A tyrosine near the C terminus of the target, a PilZ domain-containing protein from Bacillales, stood out in a site built mostly from loops, with hydrophobic side chains set among lysines and aspartates. The starting design was a 73-residue minibinder of three helices. All structures and all shifts in binding described here were computed, and none was checked by measurement.

Target: MSHINKRSSFRLNLQIPLSALFKIIGIKNKAADTKHSKIMIKDISAGGIRIHTPLNLPMDMNLLLEFTFLLFHQEMKVLGVIKRKMTLDTTLYEYGIEFSIADPLVEQQLIRHLIQLSTRLKDTKMLANCSFCSDEDIADILSTTYEIT

Starting design: SYDPFAEKKLLELITDIYEEIEKMQDKGDPSLEQEVRDYIFILALLVDDFEDRFPGSPAVEEVKEMLKRVLRQ

Backbone model:
């Protein structure tokens, strides 16, 4: 039995966010392949992530998202769907993302990385083998816009 | 490499989103204004991706015109 939806005991709040690339690979159950956008991961668990981005994503289009981020030199590529959306201010949104992980080996790998991360966050400033945001990353993410002309 | 099946599928998706926007705009219901803006944002992303992936397609001008039409509303 997969533990994909057990989130509470392994949700890590990140003092410095992880950067991730995301793209939309499904819209209304049809395949898509958008460009990547960089976003901030504010907390993470085996079941999902809380992200911040200026990008205004609709809740009613069955968006399927692909997230790519680095943990301990390993690229994690995980699919997810938007479960909640909150406006933080006029230019920033928070999304709760539920992961959709079909392969239990990927789920186990993610859990192992999260346990390892939890033991290392208190002992170090920043782990170079994980994609924690630099100040420049945060500034770039927060300035992301799409111009409509 | 060019994939005409992918072009057709993306064009169909763009057209579907465009038509949904027009339906909402035709109602003239102020309570739909945010939903329309959200859909237009997705349409703009898809039009940008279409032009980026299929720049020589004769449909590029068609999809750009769809976006312009919904923005004029």
């Amino acid at each position: 039995m997969s533990h994909i939806n057990k989130r509470s005991s392994f949700r890590l709040n990140l003092q410095i966010p992880l950067s991730a690339l995301f793209k939309i690979i499904g819209i209304k159950n049809k395949a898509a392949d958008t460009k990547h956008s960089k976003i901030m991961i504010k907390d993470i668990s085996a079941g999902g992530i809380r992200i911040h981005t200026p990008l205004n994503l609709p809740m009613d289009m069955n968006l399927l998202l692909e997230f790519t981020f680095l943990l301990f030199h390993q690229e994690m590529k995980v699919l997810g769907v938007i479960k909640r959306k909150m406006t933080l201010d006029t230019t920033l949104y928070e999304y709760g993302i539920e992961f959709s992980i079909a392969d239990p080996l990927v789920e186990q790998q993610l859990i192992r990385h999260l346990i390892q991360l939890s033991t290392r966050l208190k002992d170090t400033k920043m782990l170079a083998n994980c994609s924690f945001c630099s100040d420049e990353d945060i500034a770039d993410i927060l300035s992301t816009t799409y111009e409509i002309t | 490499s060019y994939d005409p099946f992918a072009e057709k599928k993306l064009l169909e998706l763009i057209t579907d989103i465009y038509e949904e926007i027009e339906k909402m705009q035709d109602k003239g219901d102020p309570s739909l204004e945010q939903e329309v803006r959200d859909y237009i944002f997705i349409l703009a992303l898809l039009v940008d991706d279409f032009e980026d992936r299929f720049p020589g397609s004769p449909a590029v001008e068609e999809v750009k015109e769809m976006l312009k039409r919904v923005l004029r509303q």

The binder's second helix ran along the target, from P58 and M61 at one end, past Y146, to T34 and K35 at the other. Its first helix reached target K28 and K30, and its third touched I148. Each mutant was made from the working design, the best up to that point, and compared with it.

## Position 41

With F to P at position 41, affinity for the target was predicted to increase. The phenylalanine had lain against target L55, N56 and Y146, whereas proline only grazed N56. Binder E35 traded its proximity to target D60 for a salt bridge with K28, and L13 reached A32, although D38 lost its hydrogen bond to N56 and approached D60. Proline usually strains a helix, so the benefit may have come from removing the ring and letting the binder resettle. This became the working design.

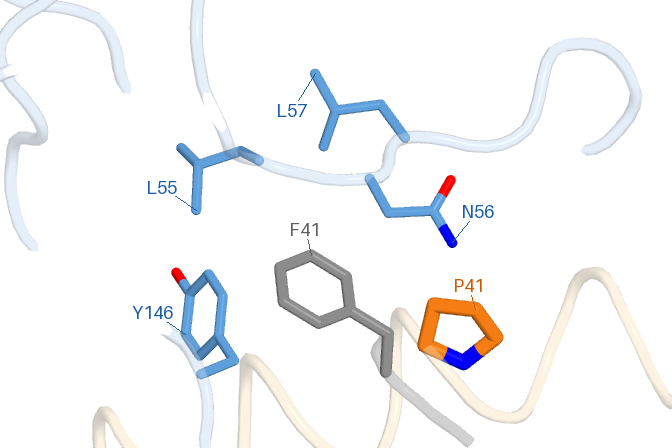
F to P at position 41 beside target L55, N56 and Y146, with the old side chain gray, the new one orange and target residues blue. Dashes in these pictures mark polar contacts in a single prediction; the text counts only contacts that most of the models share.

## Positions 16 and 49

With D to E at position 16 and D to H at position 49, the binder's modelled hold loosened sharply. D16 had only brushed target K30, while D49 had rested on T34 and K35 and hydrogen bonded to the K35 backbone. The mutant could not be placed reliably, leaving the cause unresolved.

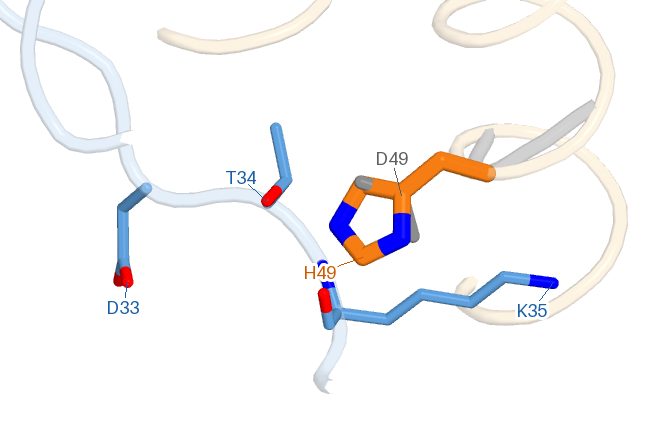
D to H at position 49, overlaid on the earlier pose, with target D33, T34 and K35.

## Positions 38 and 49

According to the model, D to E at position 38 with D to H at position 49 greatly decreased binding. D38 had sat on target P58 and M61, near the like charge of D60. Again no dependable pose emerged, and suspicion fell on the histidine shared with the previous mutant.

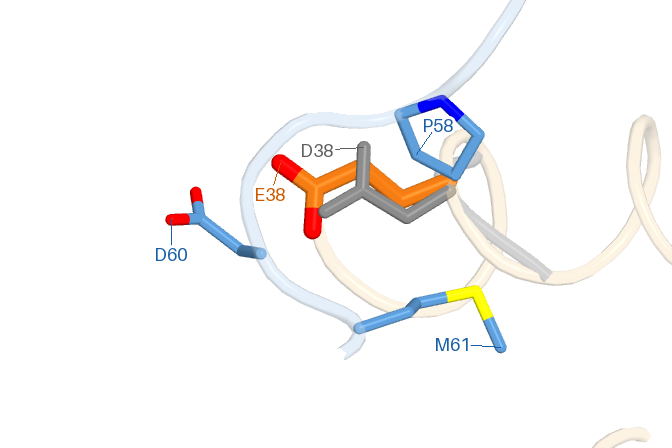
D to E at position 38, overlaid on the earlier pose, with target P58, D60 and M61.

## Positions 41 and 49

After P to V at position 41 and D to H at position 49, expected affinity fell steeply. The proline had hardly met target N56, so it had less to lose than D49 with its backbone hydrogen bond. With the pose uncertain, valine could not be judged separately.

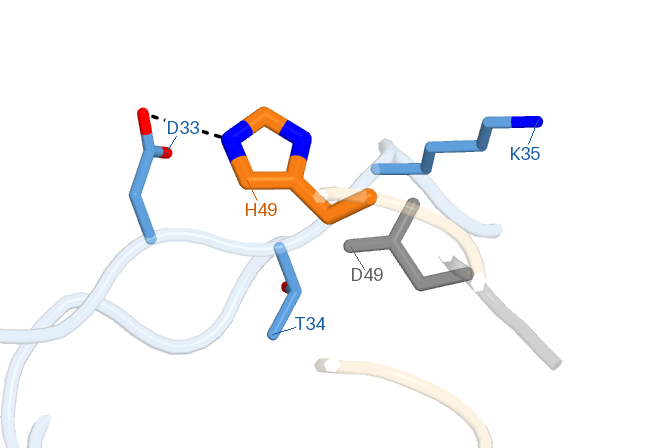
D to H at position 49 near target D33, T34 and K35.

## Position 49

With D to H at position 49 alone, the predicted grip became far weaker. The binder had no well-defined placement, so this substitution was enough to account for the preceding losses. In this working design, the aspartate's hydrogen bond to the target K35 backbone probably helped to anchor the helix.

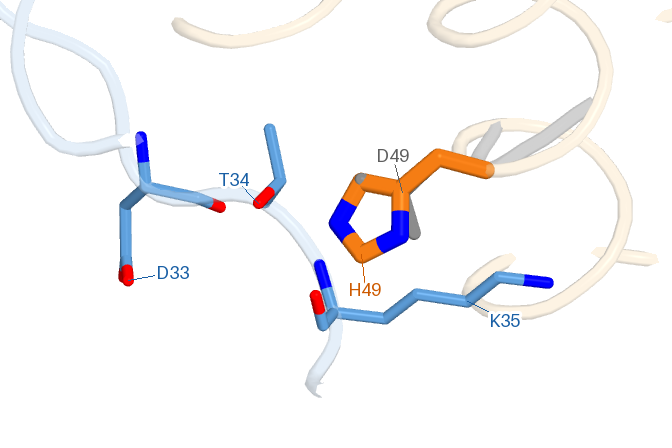
D to H at position 49, superposed on the earlier pose, beside target D33, T34 and K35.

## Positions 42 and 45

The model indicated that I to V at position 42 with L to M at position 45 reduced binding greatly. Valine kept target P58 and M61 but lost I27 and L63, and methionine kept I24 and Y146 but lost T34. Binder E35 also left K28 and returned to the vicinity of D60. Thinner packing and poorer charge pairing could both have contributed in this setting.

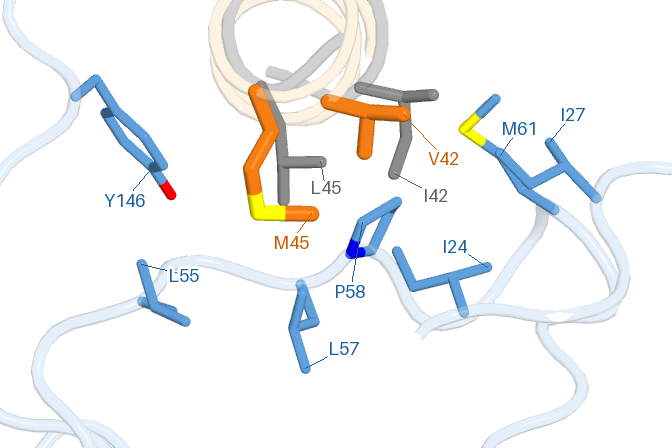
I to V at position 42 and L to M at position 45 among target I24, I27, P58, M61 and Y146.

## Positions 46 and 52

Given L to D at position 46 and D to G at position 52, affinity was expected to drop a long way. L46 had covered target I27, and D52 had formed a salt bridge with K35. The mutant's pose was unreliable. A charge against a hydrophobic side chain could have been costly, as could a glycine that removed the bridge and favored fraying of the helix.

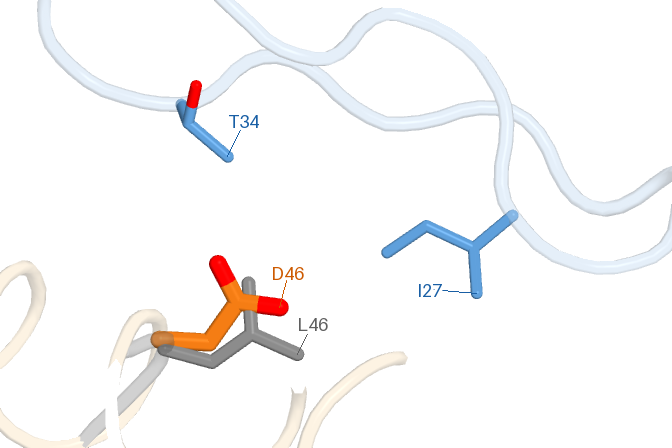
L to D at position 46, overlaid on the earlier pose, with target I27 and T34.

## Position 13

With L to W at position 13, the computed hold slackened severely. Leucine had fitted against target K30 and A32, but with tryptophan no convincing complex formed. The indole was probably too bulky to lie against this loop.

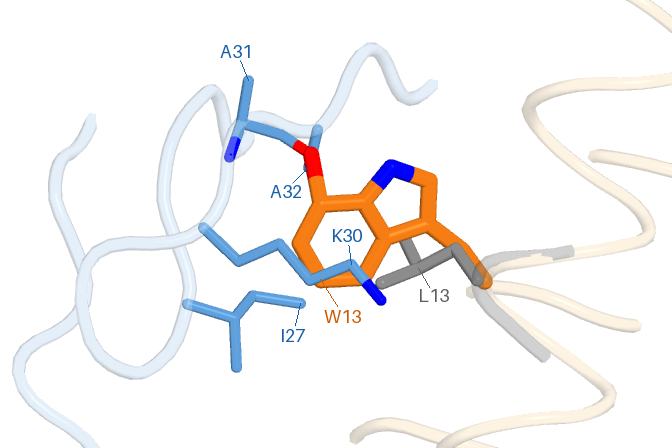
L to W at position 13 near target I27, K30, A31 and A32.

## Positions 35 and 38

In the model, E to I at position 35 with D to V at position 38 weakened binding greatly. Isoleucine gave up the salt bridge to target K28 and found no lasting partner, although binder E20 took over that lysine. Valine met N56, L57 and P58 and removed the like charge near D60, but evidently this was not enough. Both new side chains were beta-branched, which may have strained the helix.

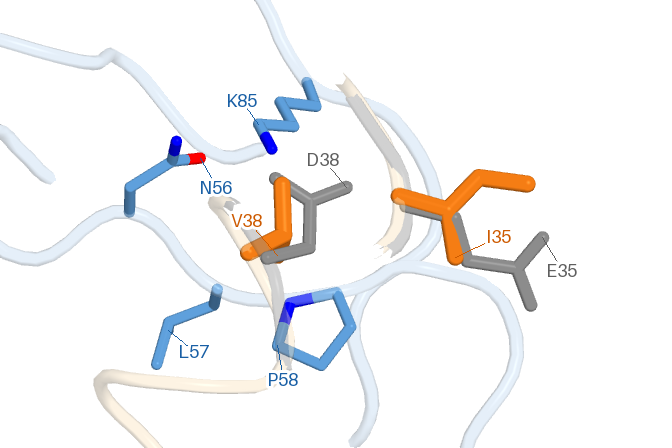
E to I at position 35 and D to V at position 38, with target N56, L57, P58 and K85 and the old binder laid onto the new pose.

## Positions 35 and 38 again

Following E to S at position 35 and D to E at position 38, predicted affinity rose. The pose shifted, serine made no persistent contact, and binder E20 again paired with target K28. E38 lay on L57 and P58 and, though still near D60, formed a salt bridge with K85. Glutamate's extra reach was a plausible reason, but the two substitutions were not separated. Binder L13 moved from A32 to I27, and I17 regained M61. This became the working design.

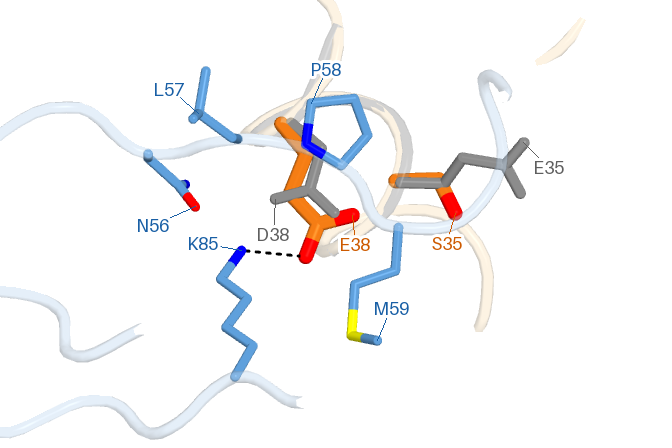
E to S at position 35 and D to E at position 38, with target L57, P58 and K85 and the old binder laid onto the new pose.

## Positions 39 and 71

With Y to F at position 39 and L to F at position 71, the modelled grip loosened drastically. Y39 had lain across target P58, D60 and M61 and hydrogen bonded to D60, while L71 had touched I148. No trustworthy pose remained. Either the missing hydroxyl or the added bulk at 71 could have been responsible.

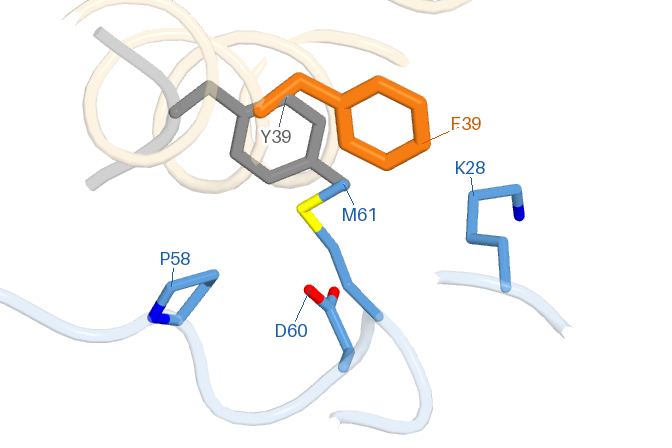
Y to F at position 39 beside target K28, P58, D60 and M61.

## Positions 38 and 49 again

By the model's account, E to M at position 38 with D to Q at position 49 cut binding sharply. The binder could not be positioned with any certainty. D49 had by now only skimmed target D33, so the loss of E38's salt bridge to K85 seemed the likelier cause, though it was not isolated.

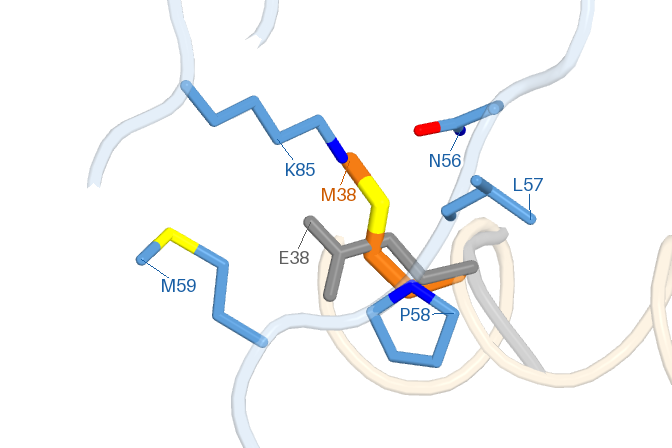
E to M at position 38, overlaid on the earlier pose, with target L57, P58 and K85.

## Position 49 again

With D to H at position 49, affinity was predicted to decrease. This time the binder kept a defined pose, and histidine rested on target D33 and T34, where aspartate had scarcely reached D33. The added contact did not explain the decline. The penalty was smaller than before, perhaps because D49 no longer had a backbone hydrogen bond to lose.

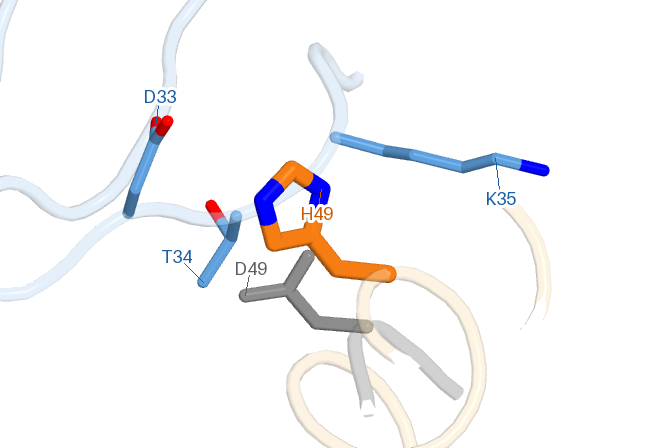
D to H at position 49 against target D33 and T34, with K35 nearby.

## Positions 39 and 71 again

With Y to N at position 39 and L to P at position 71, the expected hold weakened greatly. The model offered no credible placement. Asparagine lacked the ring that had covered target P58 and M61, and proline could have distorted the third helix where it met I148.

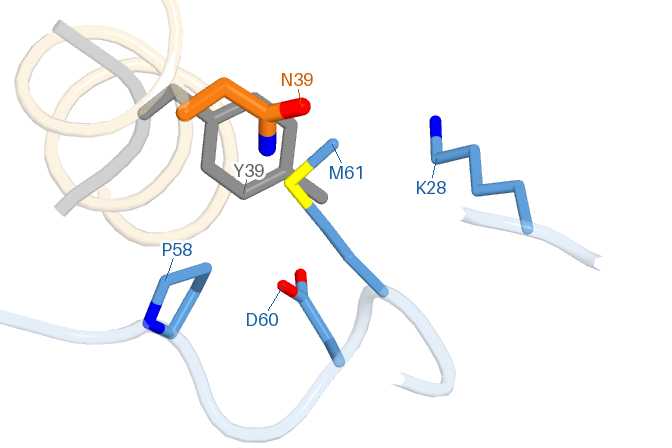
Y to N at position 39 near target K28, P58, D60 and M61.

## Positions 16 and 42

According to the model, D to E at position 16 with I to V at position 42 increased binding. E16 kept the salt bridge that D16 had been making with target K30, and V42 kept P58 and M61 while losing L63. These contacts did not explain the gain, although glutamate generally suits a helix better than aspartate. Both substitutions entered the working design.

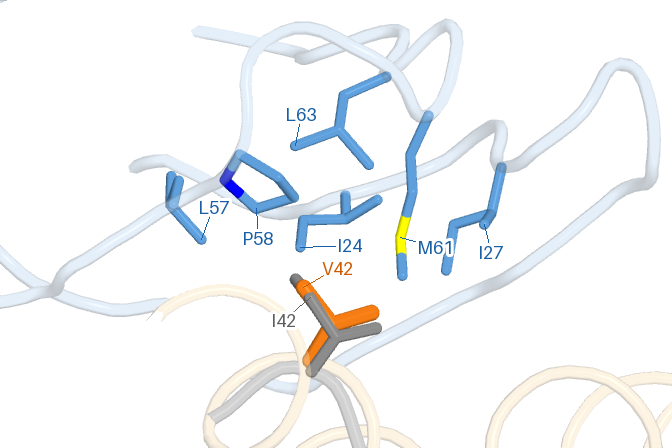
I to V at position 42 among target I27, P58, M61 and L63.

## Position 46

After L to Q at position 46, predicted affinity dropped steeply. Glutamine still lay against target I27, and binder I17 now touched that residue too. The likely cost was a polar amide pressed against a hydrocarbon side chain, which would also fit the earlier loss with aspartate here.

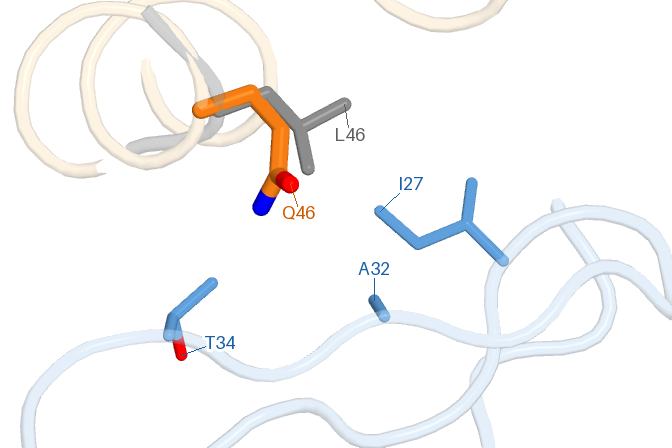
L to Q at position 46 beside target I27, A32 and T34.

## Positions 17 and 71

With I to Y at position 17 and L to F at position 71, the computed hold became much looser. I17 had touched target M61 and L71 had touched I148, but the mutant found no reliable pose. Either aromatic ring may have been too large for a space that had suited an aliphatic side chain.

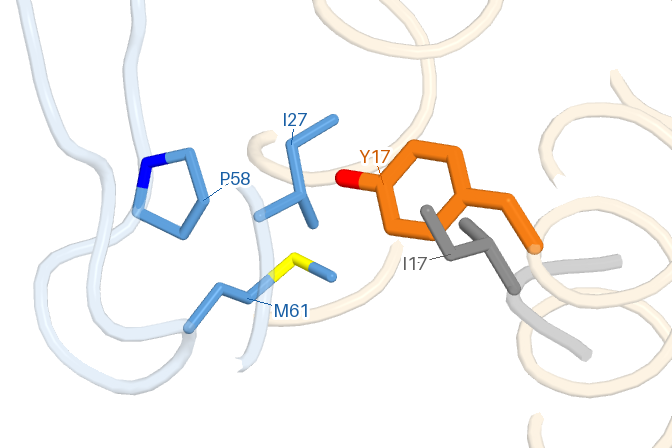
I to Y at position 17 near target I27, P58 and M61.

## Positions 41 and 45

In the model, P to V at position 41 with L to M at position 45 strengthened binding. Valine stayed on target N56, as proline had. Methionine kept T34 and exchanged L55 for I24 and Y146, while binder D48 also reached Y146 and E38 met N56. A more regular helix without proline may have let the flexible methionine fit where it had not helped earlier. The pair was carried forward in the working design.

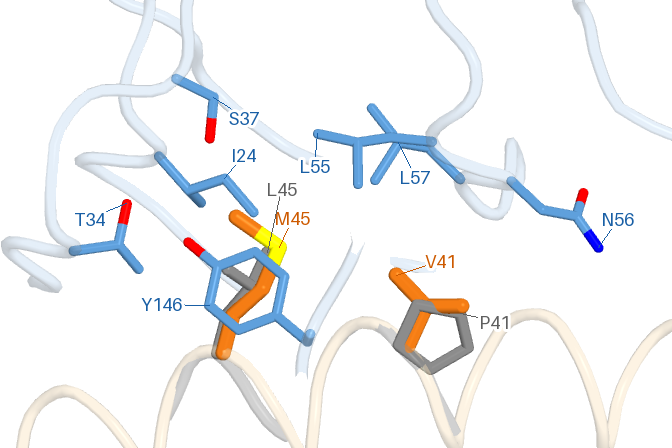
P to V at position 41 and L to M at position 45 among target I24, T34, L55, N56 and Y146.

## Position 49 revisited

With D to H at position 49, affinity was predicted to rise. Aspartate had touched only target T34, whereas histidine lay on D33 and T34 and hydrogen bonded to D33. Binder M45 extended to F22, L13 to A32 and I17 to I27. The intervening substitutions had apparently placed the helix so that the imidazole could pair with the target's carboxylate. The histidine was kept.

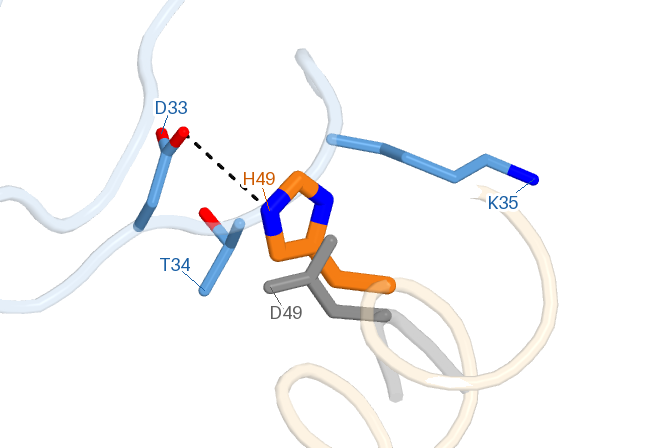
D to H at position 49 alongside target D33, T34 and K35.

## What the predictions favored

That last mutant was the best overall, with a confidently modelled interface and far stronger predicted binding than the start. It differed from the start at E16, S35, E38, V41, V42, M45 and H49.

Final design: SYDPFAEKKLLELITEIYEEIEKMQDKGDPSLEQSVREYIVVLAMLVDHFEDRFPGSPAVEEVKEMLKRVLRQ

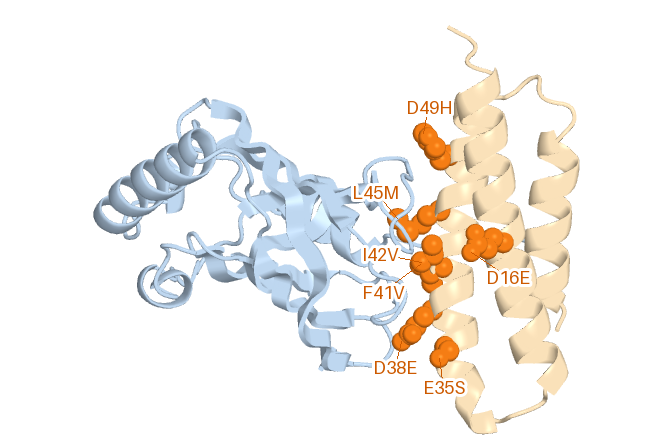
The final complex, with the target pale blue, the binder pale orange and the side chains that differ from the start as orange spheres.

The predictions favored a hydrophobic center with side chains of moderate size. Binder V41 sat on target N56, V42 on P58 and M61, M45 on F22, I24, T34 and Y146, and L46 on I27. Binder L13, I17 and L71 were best left aliphatic, and Y39 supplied both a ring for P58 and M61 and a hydroxyl for D60.

Around this center, the favored designs set acids against the target's lysines: E16 with K30, E20 with K28, E38 with K85, and D48 and D52 beside K35. Histidine at 49 was favored only in the setting where it hydrogen bonded to target D33, and V42 and M45 also depended on their surroundings.

The clearest things to avoid were a polar residue at 46 and tryptophan at 13. Paired substitutions argued less directly against aromatics at 17 or 71, replacing Y39, and hydrophobic residues at 38.